Biochemist: The target is the RNA polymerase sigma-70 region 2 domain-containing protein from Telmatocola sphagniphila.

Target sequence: MLIPMTVPVSIPVLSLEARQQAFVTILPLLETKARFALRDLASPHDREDAVAEVVALAWEHFRQSRPLPASRFIQQIPLFIATVRQRLSSCPV

Starting binder: SEPEAPRFFSRFFWRIFLSMPEEDREFMMRLLERMVNKLKGGSPEARREYEAFRRAYEAEKRARQ

Modelled complex:
């Protein structure tokens, strides 16, 4: 059972596109940091899966109604990575 | 254990993806495509899974028009 989407309550189209573009600008750094931090995962498949999860979490926070300056957002990247690592360790092989 | 279905993109990713507005889903698909393209010499199964995921998303999008 899925919750219907009712989200576009207050977002102007121009602001969303600007946030998307800003996120694209930081994306290479986000990927690099995530891949490095997750380099200990034995499966390349699992590692790339985890990197995709980091990217999704990061975007979810980045799209919030008050965008952070890039320098403040970059400081949050370790938190997104830690969230994914904690989820992975709660479901070990 | 392994939360697997579809395997490359976990159930956790799938839940986040489904909670997004459609504009964000299209954006996320473009980001994922960029990431998979960087894996040119990497994982053929990751590329196949991405393409299957992309096809499923595009079929869902057409059905929702």
């Amino acid at each position: 059972m899925l919750i219907p989407m009712t989200v576009p309550v207050s977002i102007p189209v121009l602001s969303l596109e600007a946030r998307q573009q800003a996120f694209v600008t930081i994306l290479p750094l986000l990927e690099t940091k995530a891949r490095f931090a997750l380099r200990d995962l034995a499966s390349p498949h699992d590692r790339e899966d985890a990197v995709a999860e980091v990217v999704a979490l990061a975007w979810e926070h980045f799209r919030q109604s008050r965008p952070l300056p890039a320098s403040r957002f970059i400081q949050q990247i370790p938190l997104f990575i830690a969230t994914v690592r904690q989820r992975l360790s709660s479901c070990p092989v | 254990s392994e939360p697997e279905a579809p395997r490359f993109f976990s159930r956790f990713f799938w839940r986040i993806f489904l909670s997004m507005p459609e504009e964000d889903r299209e954006f996320m698909m473009r980001l994922l495509e960029r990431m998979v393209n960087k894996l040119k010499g990497g994982s053929p199964e990751a590329r196949r899974e991405y393409e299957a995921f992309r096809r499923a998303y595009e079929a869902e999008k057409r059905a929702r028009q």

All structures and binding effects here come from calculation rather than experiment.

What does the first round, S10G/F12P/K38S in shorthand, do? That is S10->G/F12->P/K38->S on the binder.

Structural biologist: It comes out level in the prediction, so the start remains the running best. Loop residue 10 loses its hydrogen bond to target E53. In helix 1, F12 lies against target E53 and R87, whereas proline only grazes E53. S38, in helix 2, just reaches target E31. The contacts don't explain why the losses are tolerated.

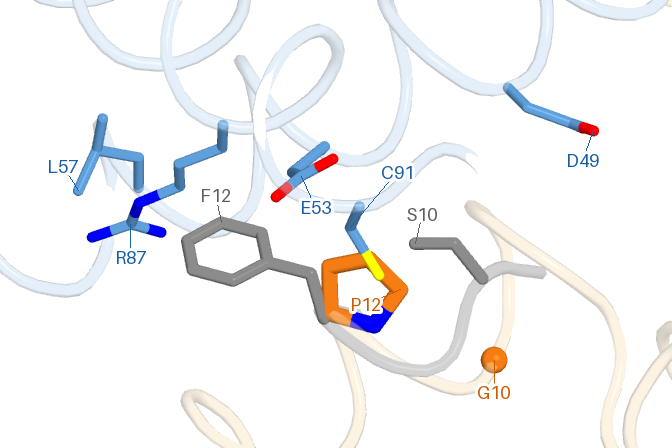
S10->G/F12->P near target E53 and R87, with old side chains gray, new ones orange and target residues blue. These views use one predicted model apiece and draw its polar contacts as dashes; the description keeps to bonds found in a majority of the models.

Biochemist: What about F8->H/F13->R?

Structural biologist: The calculation has no preference, and the start stays. Position 8 remains marginal. Arginine gives up F13's contacts with target A52, E53 and A56, and the binder shifts. Other helix 1 contacts go, while binder D24 gains a hydrogen bond to target W59, perhaps compensating.

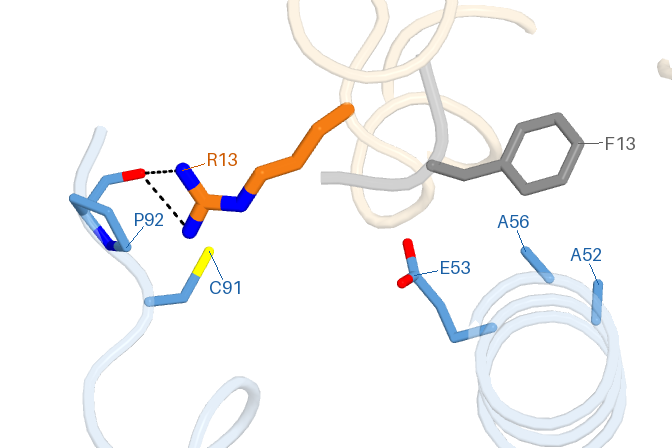
F13->R beside target A52, E53 and A56.

Biochemist: And R7->N/F12->W/F13->S?

Structural biologist: That is expected to hurt, and is dropped. It replaces R7, which rests on target H45, and both interface rings of helix 1. No reliable binding arrangement emerges, and no single change can be blamed.

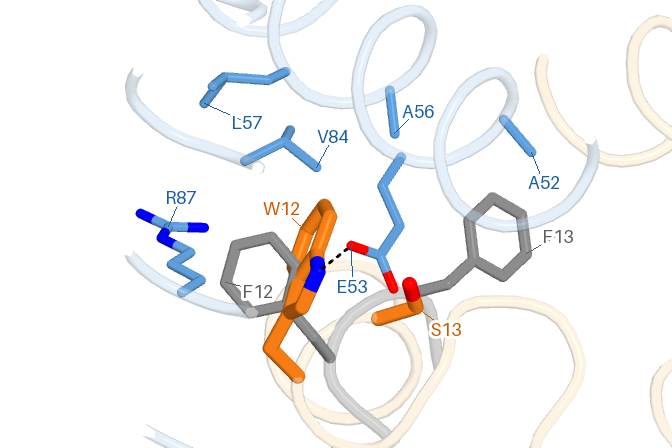
F12->W/F13->S with target A52, E53, A56 and R87.

Biochemist: How does F13->L/A46->G fare?

Structural biologist: It comes out ahead in the prediction and becomes the running best. Leucine only brushes target A52, E53 and A56, where phenylalanine sits snugly, and position 46, in helix 3, has no lasting contact either way. The contacts don't account for the gain.

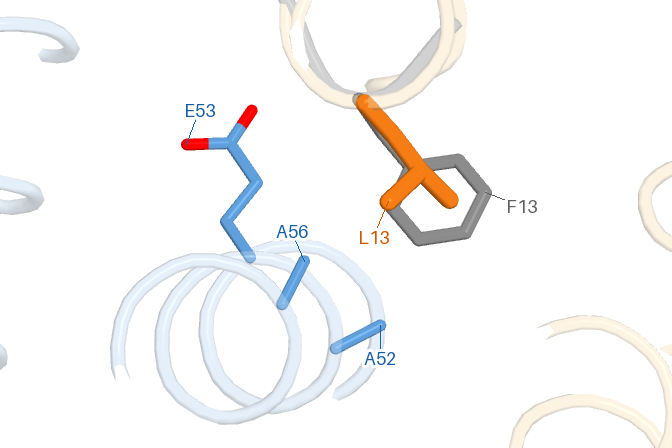
F13->L beside target A52, E53 and A56.

Biochemist: From there, what does I16->K/K38->R do?

Structural biologist: Predicted binding is about the same, so neither is kept. In helix 1, lysine trades isoleucine's hydrophobic contact with target L57 for a salt bridge to E60. Either positive side chain at 38 pairs with target E31.

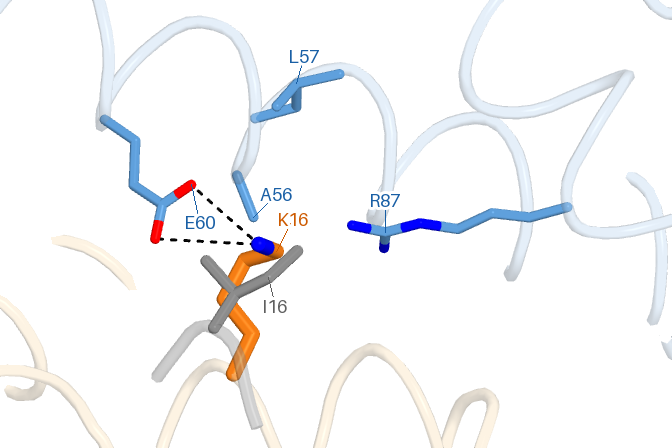
I16->K among target A56, L57 and E60.

Biochemist: Suppose proline joins them, as F12->P/I16->K/K38->R?

Structural biologist: The calculation disfavors it, and the running best stands. The binder has no dependable placement. Only F12->P separates this from the previous round, which implicates proline. It removes a ring lying against target E53 and R87 and, lacking a backbone NH, may also disturb helix 1.

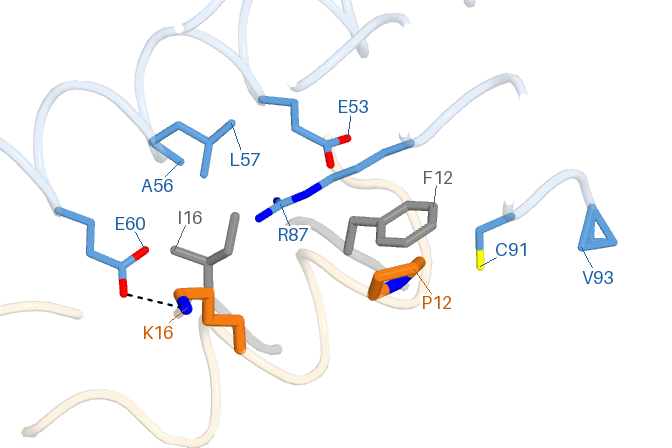
F12->P/I16->K with target E53, L57, E60 and R87.

Biochemist: What happens with R34->K/G46->K?

Structural biologist: This is expected to be a stronger binder, and both changes carry forward. Position 34, in helix 2, lets go of target L27. K46, however, reaches target H45, hydrogen bonds to its backbone and forms a salt bridge with D49. A long, positive side chain suits that acidic patch and is the likelier source of the gain.

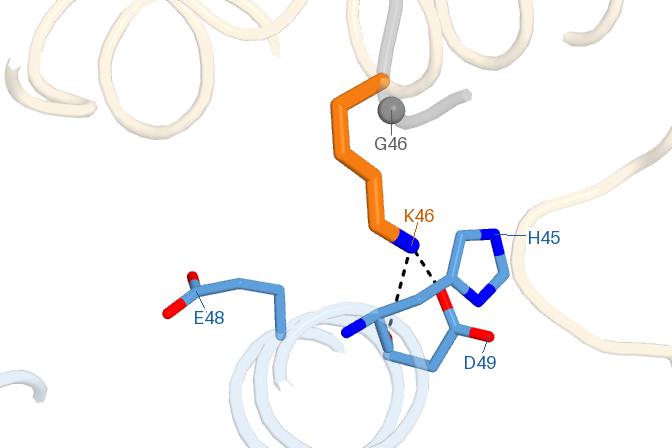
G46->K facing target H45, E48 and D49.

Biochemist: And F12->G/L13->F?

Structural biologist: It makes no real difference to the prediction and isn't kept. Glycine gives up packing against target E53, L57 and R87, while F13 adds contact with target A56. One ring may be standing in for the other.

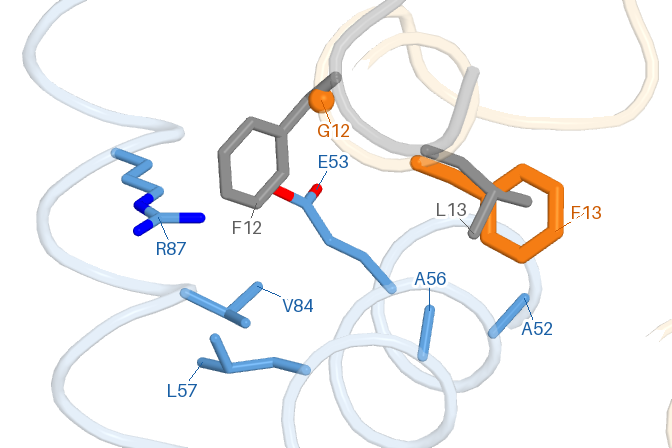
F12->G/L13->F near target E53, A56, L57 and R87.

Biochemist: How about P21->T/L32->M?

Structural biologist: That falls far behind in the prediction and is discarded. P21, in the loop between helices 1 and 2, leans on target R63; threonine merely grazes target L16. Position 32 loses a faint touch on target A52. Binder I16 and M20 also lose target L57 and W59, respectively, so proline's rigidity may organize this region, though the methionine could share the blame.

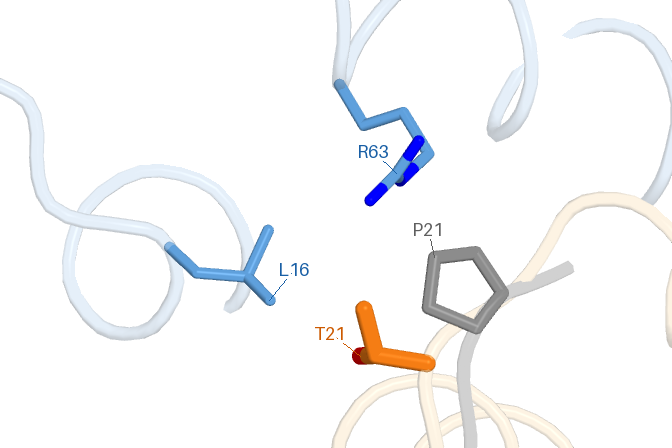
P21->T with target L16 and R63.

Biochemist: What comes of K38->R/Y50->L?

Structural biologist: The pair is favored by the calculation, giving a new running best. Arginine retains the salt bridge to target E31 and adds packing there, while binder K34 settles against target V24 and L27. Position 50, in helix 3, stays off the target. Since K38->R was earlier part of a neutral pair, L50 may contribute indirectly.

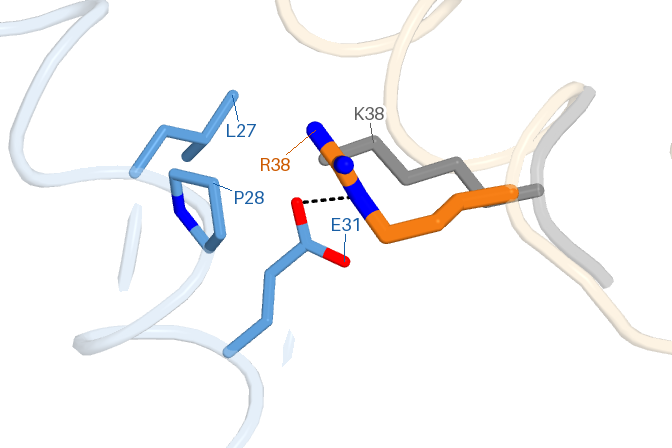
K38->R near target L27, P28 and E31.

Biochemist: And I16->K/F17->V/R30->V?

Structural biologist: Together they are expected to help, and all are kept. K16 exchanges target A56 and L57 for the E60 salt bridge. Position 17 makes no lasting contact, V30 loses arginine's hydrogen bond to target Q20, and binder D24 gains one to target W59. The E60 bridge brought no net gain earlier, so the valines or the changed background probably matter.

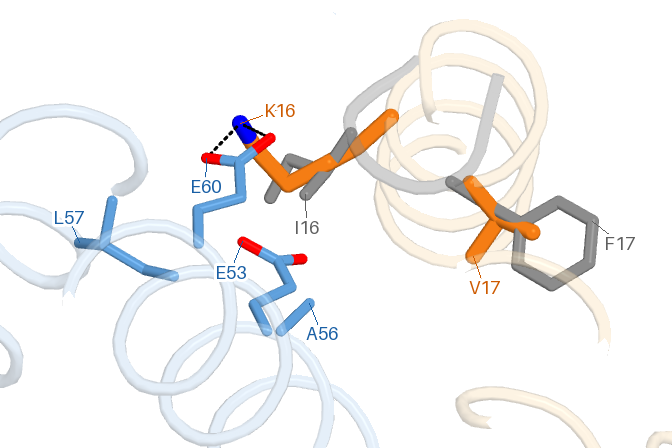
I16->K/F17->V with target A56, L57 and E60.

Biochemist: What does P6->K/A59->V give?

Structural biologist: It comes out ahead in the prediction and takes over as running best. Neither position, in the opening loop and helix 3 respectively, engages the target before or after, so the contacts offer no explanation.

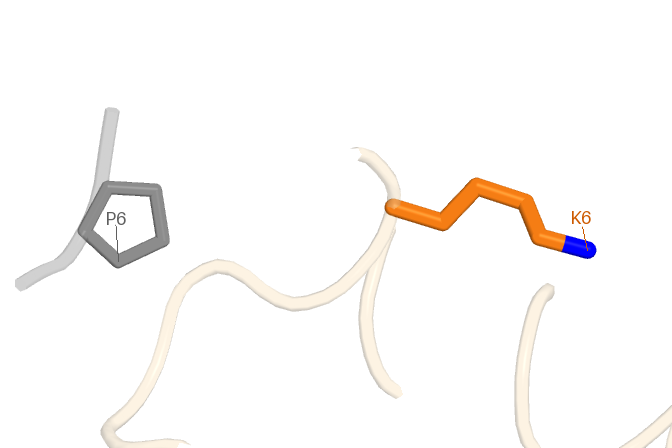
P6->K, with the old binder laid onto the new pose and no target residue close enough to draw.

Biochemist: How does R11->I/F12->P do?

Structural biologist: A weaker binder is expected, so it is set aside. Position 11 loses a glancing contact with target V93. F12 now spans target R87 and C91, but the shorter proline reaches only R87.

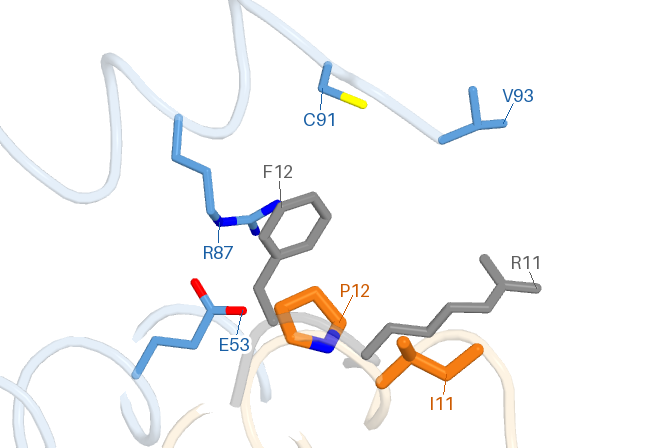
R11->I/F12->P near target R87, C91 and V93.

Biochemist: And R7->K/F12->P/G41->P?

Structural biologist: This is also disfavored by the calculation and dropped. Loop positions 7 and 41 have no stable target contact in either form, while position 12 again loses target C91.

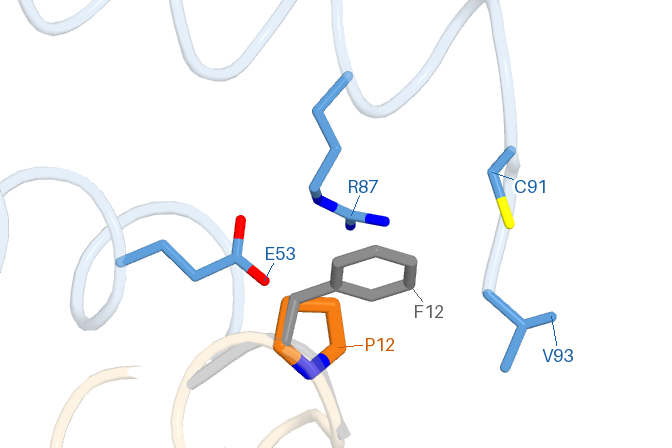
F12->P with target E53, R87 and C91.

Biochemist: What about F12->P/K40->G?

Structural biologist: It comes out behind in the prediction, leaving the running best unchanged. Loop position 40 is off the interface, and the target C91 contact disappears again. Proline is the common thread in these three rounds. It was tolerated in the first round, perhaps because binder F13 still supplied a neighboring ring.

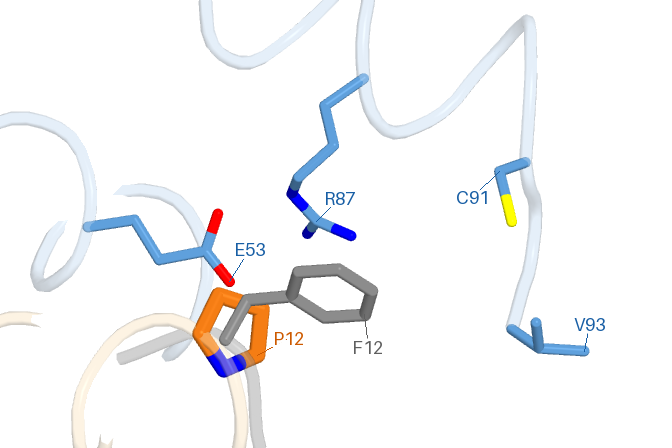
F12->P beside target R87, C91 and V93.

Biochemist: What follows from F9->W/R38->I?

Structural biologist: That is expected to hurt badly, and isn't kept. Loop residue F9 sits against target A52, while the larger tryptophan only skims D49 and A52. Isoleucine loses R38's packing against target P28 and E31 and, being uncharged, the salt bridge too. Either change could dominate.

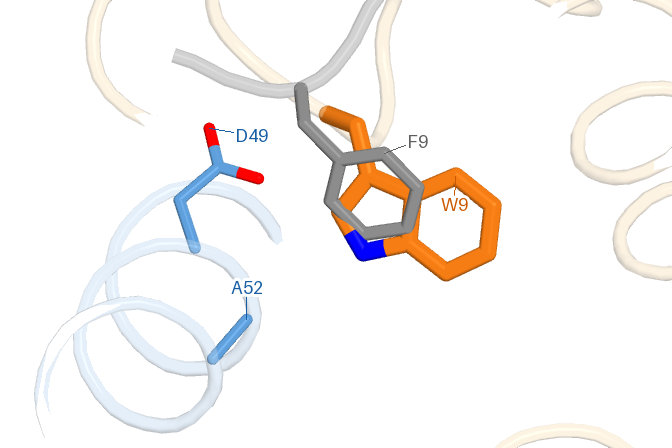
F9->W near target D49 and A52.

Biochemist: And K16->H/K46->S?

Structural biologist: The calculation strongly disfavors it, so both lysines stay. Histidine still touches target E60, but with a hydrogen bond in place of the salt bridge. Serine reaches neither target E48 nor D49. Removing two positive charges from opposite acidic residues plausibly explains the large drop.

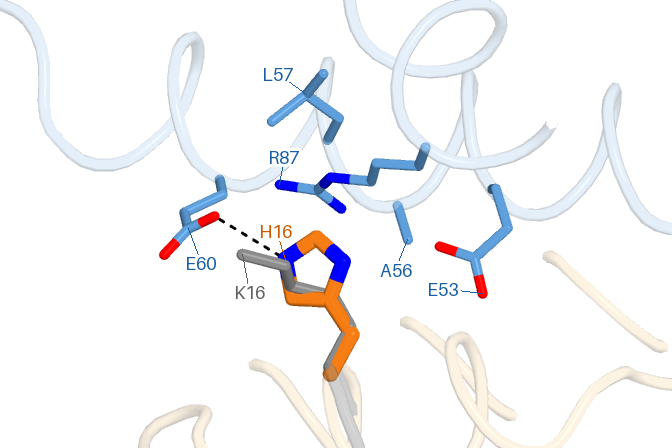
K16->H with target A56 and E60.

Biochemist: How does F9->R/M28->F turn out?

Structural biologist: It is expected to be a weaker binder and is not adopted. Arginine leaves target A52, a small nonpolar surface that probably suits phenylalanine better. In helix 2, F28 adds target A52 and V55 to methionine's A56 contact, and binder R11 pairs with target D49. Those additions don't rescue the pair, and F28's own effect is unresolved.

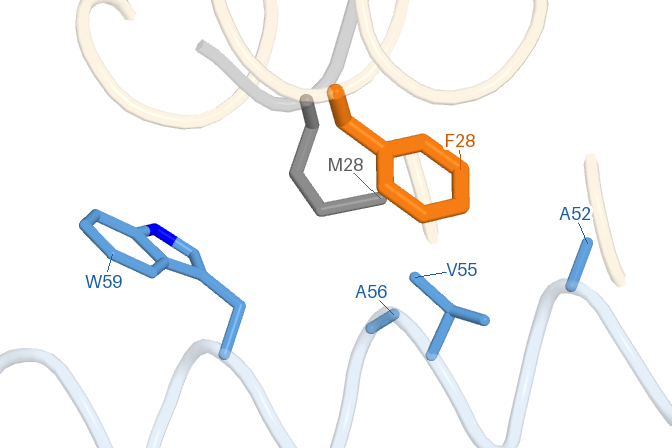
M28->F among target A52, V55, A56 and W59.

Biochemist: Which design is best overall?

Structural biologist: The one produced by the P6->K/A59->V round, far ahead of the start in the prediction and with a confidently modelled interface. It carries P6->K/F13->L/I16->K/F17->V/R30->V/R34->K/K38->R/A46->K/Y50->L/A59->V.

Its sequence: SEPEAKRFFSRFLWRKVLSMPEEDREFMMVLLEKMVNRLKGGSPEKRRELEAFRRAYEVEKRARQ

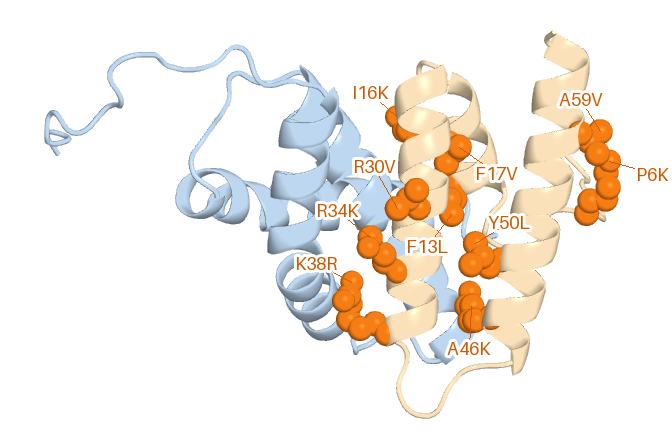
The whole final complex, with the target pale blue, the binder pale orange and side chains that differ from the start as orange spheres.

Biochemist: So what does this target want from a binder?

Structural biologist: The predictions favor a hydrophobic center edged with complementary charges. Binder F27, M28, L31 and M35 cover a surface including target F23, V24, L27, V55, A56 and W59, although of these four only M28 is ever varied. Around them, long positive side chains at 16, 38 and 46 pair with target E60, E31 and D49, respectively, while binder E23 and D24 pair with target R63.

They also favor phenylalanine at 9 against target A52, and at 12 against target R87 and C91, with leucine sufficing at 13. The clearest thing to avoid is proline at 12 when 13 is leucine. With less certainty, because the changes come in pairs, the predictions argue against tryptophan or arginine at 9, replacing P21 and L32, and stripping the positive charges from 16, 38 and 46.